# Fitting a helical minibinder to an Impact N-terminal domain

How can a binder satisfy both greasy side chains and exposed polar backbone on one surface? That is the problem posed by this site on the Impact N-terminal domain-containing protein from Saccharomycetales, which spans helices, strands and loops.

Target sequence: MRIWNESEILVDRKSKFQGRCCAIKSPDDVPELLQELVQGNKSVSKASHMHMFAWRVGDVVSVNASNSKKKPKSSKKHDSSENNTISIKNIQQGCADCGEAAAGQRLLTLLERTNVVNVLVIVTRWYGGTPLGSARFRHISGVAVESLKKGGFLP

Starting binder, 88 residues: GISPKTARQFALIRVIDKVHRVNHFRREGLDPSKAEDELFDAAAKFLRKFGKKQIKKAIKLIKKRFKILGFSKKEIKKIIKELRKKLN

Computed backbone of the complex, before any changes:
Amino acid sequence: MRIWNESEILVDRKSKFQGRCCAIKSPDDVPELLQELVQGNKSVSKASHMHMFAWRVGDVVSVNASNSKKKPKSSKKHDSSENNTISIKNIQQGCADCGEAAAGQRLLTLLERTNVVNVLVIVTRWYGGTPLGSARFRHISGVAVESLKKGGFLP
Amino acid sequence: GISPKTARQFALIRVIDKVHRVNHFRREGLDPSKAEDELFDAAAKFLRKFGKKQIKKAIKLIKKRFKILGFSKKEIKKIIKELRKKLN
Repeated sequence: MRIWNESEILVDRKSKFQGRCCAIKSPDDVPELLQELVQGNKSVSKASHMHMFAWRVGDVVSVNASNSKKKPKSSKKHDSSENNTISIKNIQQGCADCGEAAAGQRLLTLLERTNVVNVLVIVTRWYGGTPLGSARFRHISGVAVESLKKGGFLP
Repeated sequence: GISPKTARQFALIRVIDKVHRVNHFRREGLDPSKAEDELFDAAAKFLRKFGKKQIKKAIKLIKKRFKILGFSKKEIKKIIKELRKKLN
């Protein structure tokens, strides 16, 4: 039994969006988690878009390694460089749209930009009858970020 | 490494995604023909991950998923007929 870190449900023009995330160790976890979610959650199983998703796995390298393989920072120095000492090796990643064009790539880009690994993030949409245009991507990203924060993957 | 079992599961997820896309276009009154082509291509890719001894079982699995996701018996029969032609 898996415990999902869930966003609140965002409602816009009767469409509903909800983000979920959980820790994963391997790409093999992803299909099993998606199946468990749909089978164990009647509301998700009736959604118009059950699970747009992205995932990343990788090996986190110690920040105390003297032989960091990261690119050097520029010669100009400021305090923000401390967060860049974490590097990730052996990255595997993937995404899927679940009928919402480009949604999977948007979620994957979110994980890449925030340097989040060992996570599966999912967004569920219940279509409300009114097209949202580009607003849907803001909602997808927003509920995904909320779930990642609740899971401790983002500050 | 992704295992063969996991690769098959991801391919099935892609088929399911395309069914939802077809259903979306139909509900919106949009022309579903491009989405139907994408579904056909995804289904063919899924079936190609199985050997000749396993293909009959894989086709049965896809038929079940199409039925659960709301495709009519007539539509399922048409899709499966075309898939069998492509896989020969």

All structures and outcomes here come from computation, not laboratory measurement. Every substitution is in the binder, and each trial is compared with the baseline, the best design so far.

## Trial 1

What does p.Asp17Ile + p.His20Val + p.Glu28Val do in helix 1?

Result: The model finds binding far less likely, and the baseline stays. Binder Asp17 had hydrogen-bonded to the backbone of target Cys98, while His20 and Glu28 grazed target Met50 and Tyr127, respectively. The variant cannot be placed reliably. Isoleucine's inability to make that bond may contribute, but the substitutions are not separated.

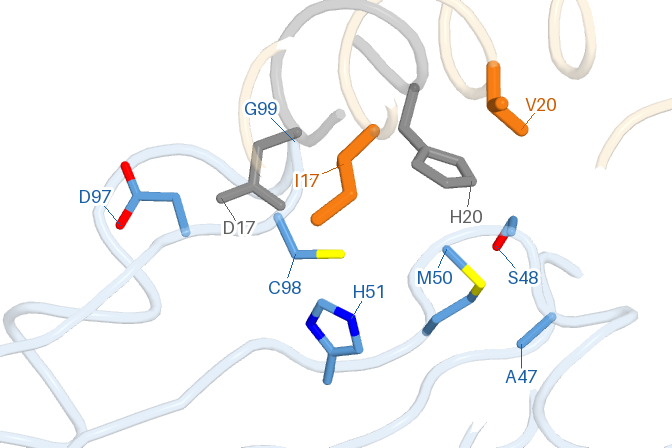
p.Asp17Ile + p.His20Val near target Ser48, Met50 and Cys98, with old side chains gray, new ones orange and target residues blue. Only one of the repeated predictions is pictured each time, with dashes for its possible hydrogen bonds; the description keeps to bonds found in a majority of the models.

## Trial 2

How does p.Arg27Leu in helix 1 fare?

Result: By the model, this design is far more likely to bind, and it becomes the baseline. Arg27 had no consistent partner, whereas Leu27 rests against target Tyr127, whose aromatic ring plausibly suits a hydrophobic neighbour. Elsewhere, binder Ile13 and His20 gain packing against target Leu34 and Cys98, and binder Arg14 bonds to the backbone of target Cys95. Binder Thr6 and Phe10 lose contact with target Pro31 and Phe53.

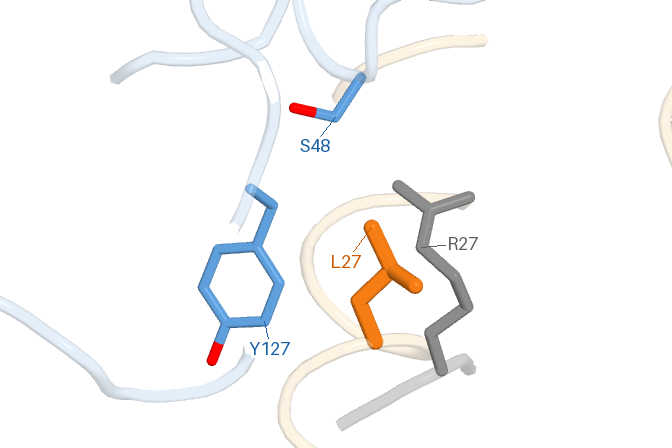
p.Arg27Leu beside target Ser48 and Tyr127.

## Trial 3

What follows from p.Arg14Phe + p.Leu27Val in helix 1?

Result: Predicted binding becomes much less likely, so the baseline stands. No reliable complex emerges. Phenylalanine cannot reproduce arginine's bond to target Cys95, and the shorter valine may not reach target Tyr127. Either could be responsible.

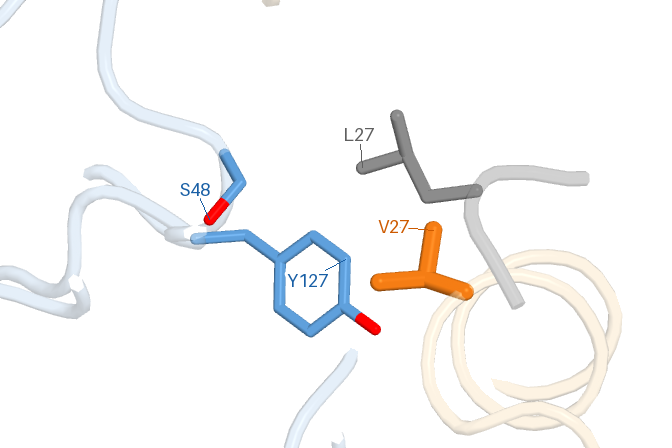
p.Leu27Val beside target Ser48 and Tyr127.

## Trial 4

How does helix 1 respond to p.Arg21Phe + p.Glu28Tyr?

Result: The variant is far less likely to bind, by the model, and is dropped. In the baseline, Arg21 hydrogen-bonds to the backbone of target Gly99, and Glu28 lies against target Tyr127 and Pro131. The aromatic replacements yield no dependable arrangement, perhaps through lost bonding or added bulk.

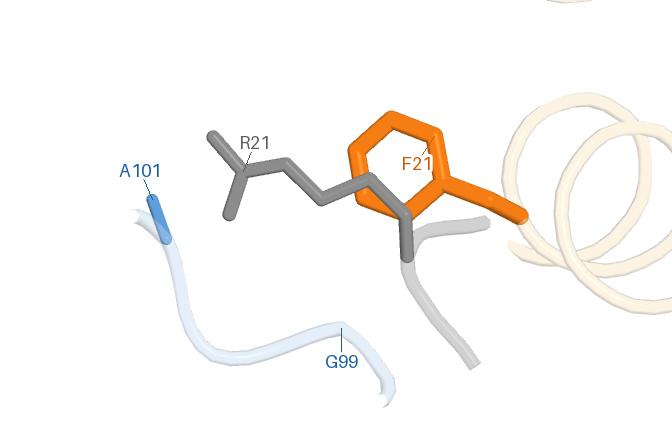
p.Arg21Phe near target Gly99 and Ala101, with the variant overlaid on the earlier design's pose.

## Trial 5

What does p.Lys86Arg do in helix 4?

Result: The model rates binding less likely, so Lys86 stays. Both residues are positively charged and neither steadily touches the target, so the contacts do not explain this outcome.

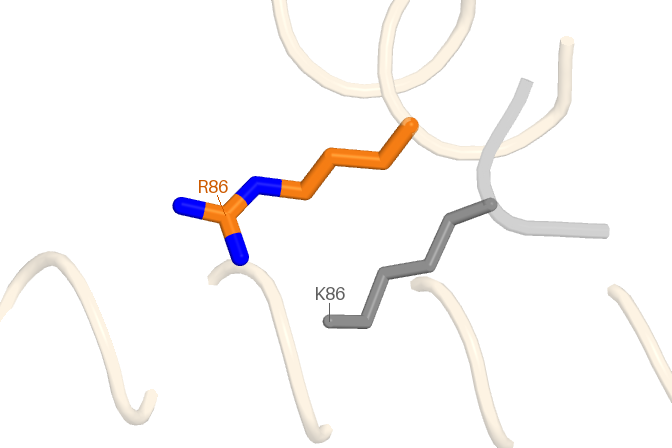
p.Lys86Arg, with no target residue near enough to draw.

## Trial 6

What comes of p.Gly1His + p.Thr6Tyr, in the opening loop and helix 1?

Result: Binding is predicted to be more likely, and both substitutions enter the baseline. Unlike glycine, His1 brushes target Gln92. Tyr6 gives up threonine's hydrogen bond to target Asp28, but lies across target Asp28, Pro31 and Glu32, bonding to the last.

In helix 3, binder Arg65 gains a bond to the backbone of target Ser45 and packing against target Met50, while binder Ile68 meets target Lys46. Binder Ile13 leaves target Leu34. Neither substitution can be credited alone.

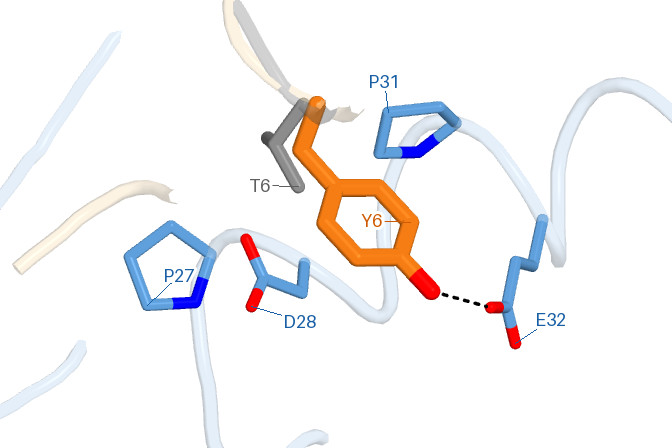
p.Thr6Tyr among target Pro27, Asp28, Pro31 and Glu32.

## Trial 7

What is the effect of p.Arg21Ala in helix 1?

Result: Modelled binding is far less likely, and Arg21 is kept. The variant finds no trustworthy placement. Alanine has neither the reach nor the hydrogen-bond donors that arginine offers target Gly99, suggesting that this contact anchors the helix.

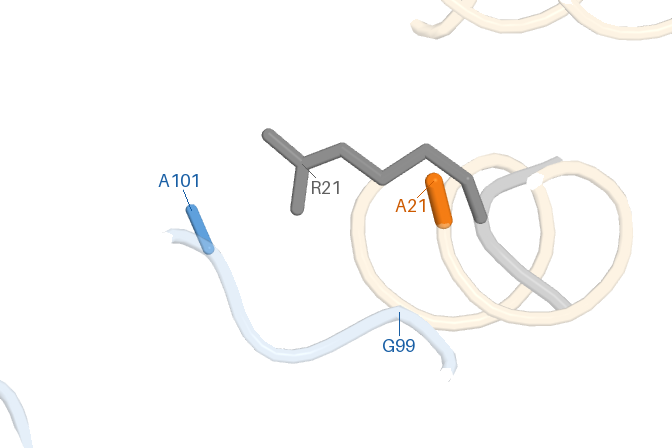
p.Arg21Ala near target Gly99 and Ala101.

## Trial 8

How does p.His20Phe in helix 1 fare?

Result: The design is about as likely to bind, by the model, and the baseline is unchanged. Phe20 keeps histidine's packing against target Met50 and Cys98, and replaces its backbone hydrogen bond to target Ser48 with packing. Binder His24 stops packing against target His49. The gains and losses may cancel.

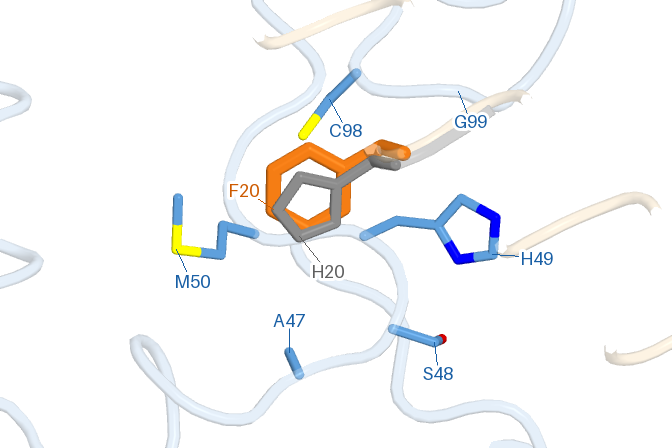
p.His20Phe among target Ser48, His49, Met50 and Cys98.

## Trial 9

What happens with p.Asp17Glu + p.Phe25Ala in helix 1?

Result: The model makes binding much less likely, and neither is kept. Asp17 had bonded to the backbone of target Asp97 and Cys98; now no convincing complex forms. Glutamate may be too long for that geometry. Alternatively, Phe25, which had no regular target contact, may support the binder's fold.

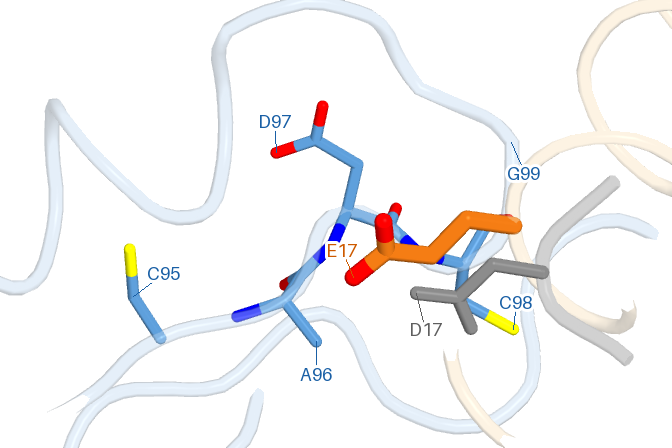
p.Asp17Glu near target Asp97 and Cys98, with the variant overlaid on the earlier design's pose.

## Trial 10

What does p.Tyr6Asn + p.His20Val do in helix 1?

Result: This pair is computed to be far less likely to bind, and the baseline holds. Position 6 loses its hold on target Asp28, Pro31 and Glu32, and position 20 on target Ser48, Met50 and Cys98. The smaller side chains may fail to span these gaps.

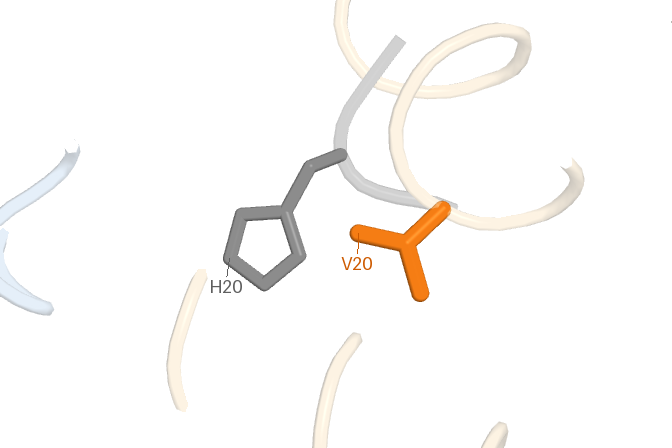
p.His20Val, with the old binder overlaid on the new pose and no target residue near enough to draw.

## Trial 11

How does helix 1 respond to p.Tyr6Ala + p.Asp17Asn?

Result: Binding is far less likely in the model, so both are discarded. Ala6 touches only target Asp28. Asn17 still meets target Cys98 but loses aspartate's backbone bonds, perhaps because a neutral amide is a weaker acceptor than a carboxylate. Binder Arg65 and Ile68 also lose their contacts, although Ser3 gains a bond to target Asp28 and Ile13 regains target Leu34.

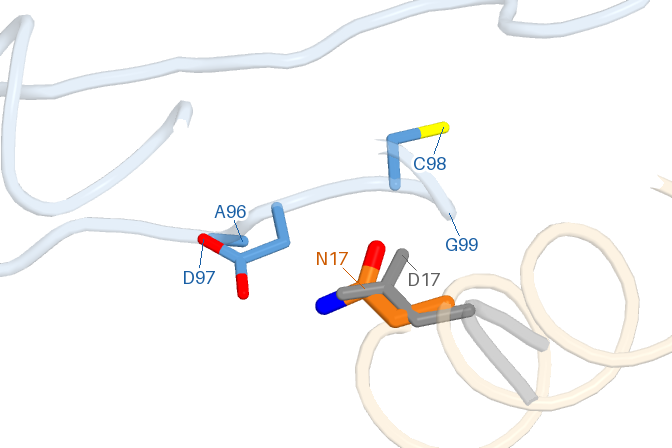
p.Asp17Asn beside target Asp97, Cys98 and Gly99.

## Trial 12

What follows from p.His24Glu + p.Arg65Val + p.Ile68Leu, across helices 1 and 3?

Result: The prediction is that binding is much less likely, and the baseline remains. His24 had bonded to target His49, Arg65 to target Ser45, and Ile68 had rested on target Lys46. With no reliable placement for the variant, altered charge, reach and shape cannot be told apart as causes.

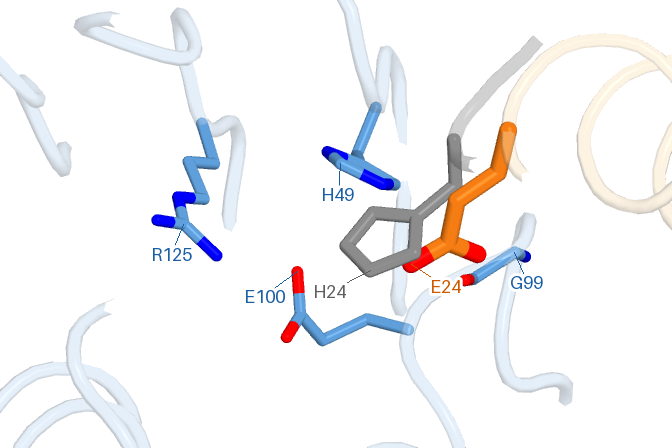
p.His24Glu near target His49, Glu100 and Arg125.

## Trial 13

What comes of p.Tyr6Thr + p.His20Phe + p.Glu82Arg, across helices 1 and 4?

Result: By the model, the design is more likely to bind, and it becomes the baseline. Thr6 trades target Glu32 for a hydrogen bond to target Asp28, which binder Ser3 now also bonds. Phe20 again swaps a backbone bond for packing, covering target Ser48, Met50 and Cys98. Binder Phe10 regains target Phe53, while His24 loses packing against target His49 but keeps its bond.

Position 82 reverses charge without a steady target contact before or after. Since p.His20Phe alone made little difference, the gain probably involves the other substitutions or the combination.

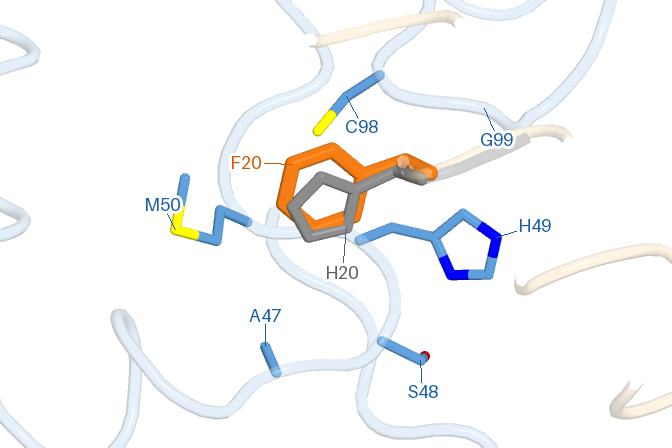
p.His20Phe among target Ser48, Met50 and Cys98.

## Trial 14

What is the effect of p.Arg21Phe alone in helix 1?

Result: The model judges binding far less likely, and Arg21 stays. No dependable complex appears. Neither a large ring nor a small alanine replaces arginine, which supports a need for its hydrogen bond to target Gly99, or perhaps its charge.

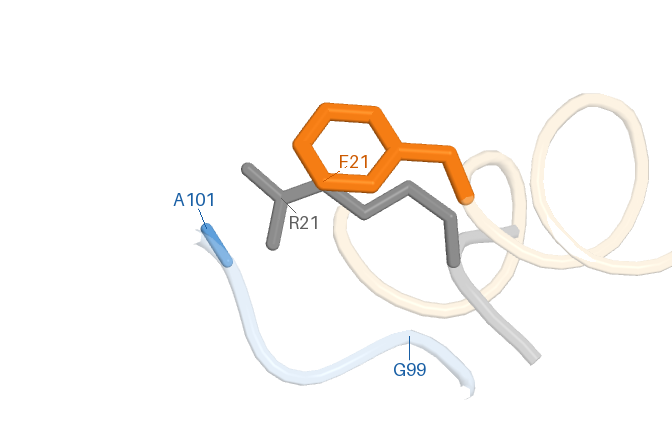
p.Arg21Phe near target Gly99 and Ala101.

## Trial 15

What happens with p.Asn23Leu + p.His24Thr + p.Arg65Ile, across helices 1 and 3?

Result: Predicted binding is much less likely, and none is kept. Leu23 loses asparagine's faint contact with target Ser48, Thr24 touches target His49 without histidine's bond, and Ile65 lets go of target Ser45 and Met50. Binder Ser3 and Arg21 also lose their bonds, and Glu28 leaves target Pro131, though Ile13 regains target Leu34. The lost hydrogen bonds are a plausible cause.

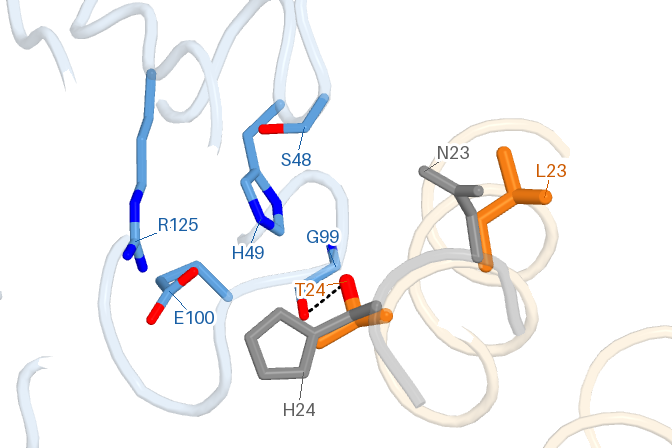
p.Asn23Leu + p.His24Thr near target Ser48, His49 and Glu100.

## What this target wants

The best design comes from trial 13. It carries p.Gly1His + p.His20Phe + p.Arg27Leu + p.Glu82Arg and is, by the model, far more likely to bind than the start.

Final sequence: HISPKTARQFALIRVIDKVFRVNHFRLEGLDPSKAEDELFDAAAKFLRKFGKKQIKKAIKLIKKRFKILGFSKKEIKKIIKRLRKKLN

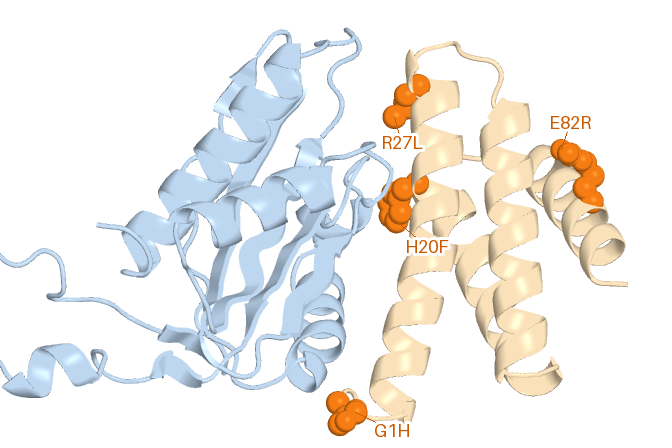
The final complex, with the target pale blue, the binder pale orange and side chains that differ from the start as orange spheres.

The predictions favor a long first helix with nonpolar packing toward both ends. Binder Phe10 and Ile13 cover the patch around target Phe53, and leucine at position 27, the clearest single gain, meets target Tyr127. Small hydroxyl residues at binder positions 3 and 6 suit target Asp28, although tyrosine also fits at 6.

In the middle, they favor precise polar partners for the target's loops: binder Asp17 and Arg21 for the backbone of target Cys98 and Gly99, and binder His24 for target His49. Binder position 20 accepts either histidine or phenylalanine. From helix 3, the long donor Arg65 and hydrophobic Ile68 engage target Ser45 and Lys46.

The predictions disfavor replacing the polar residues at binder positions 17, 21, 24 and 65, or shrinking positions 20 and 27 to valine. That evidence is firmest for Arg21, since the other replacements occur only in combination.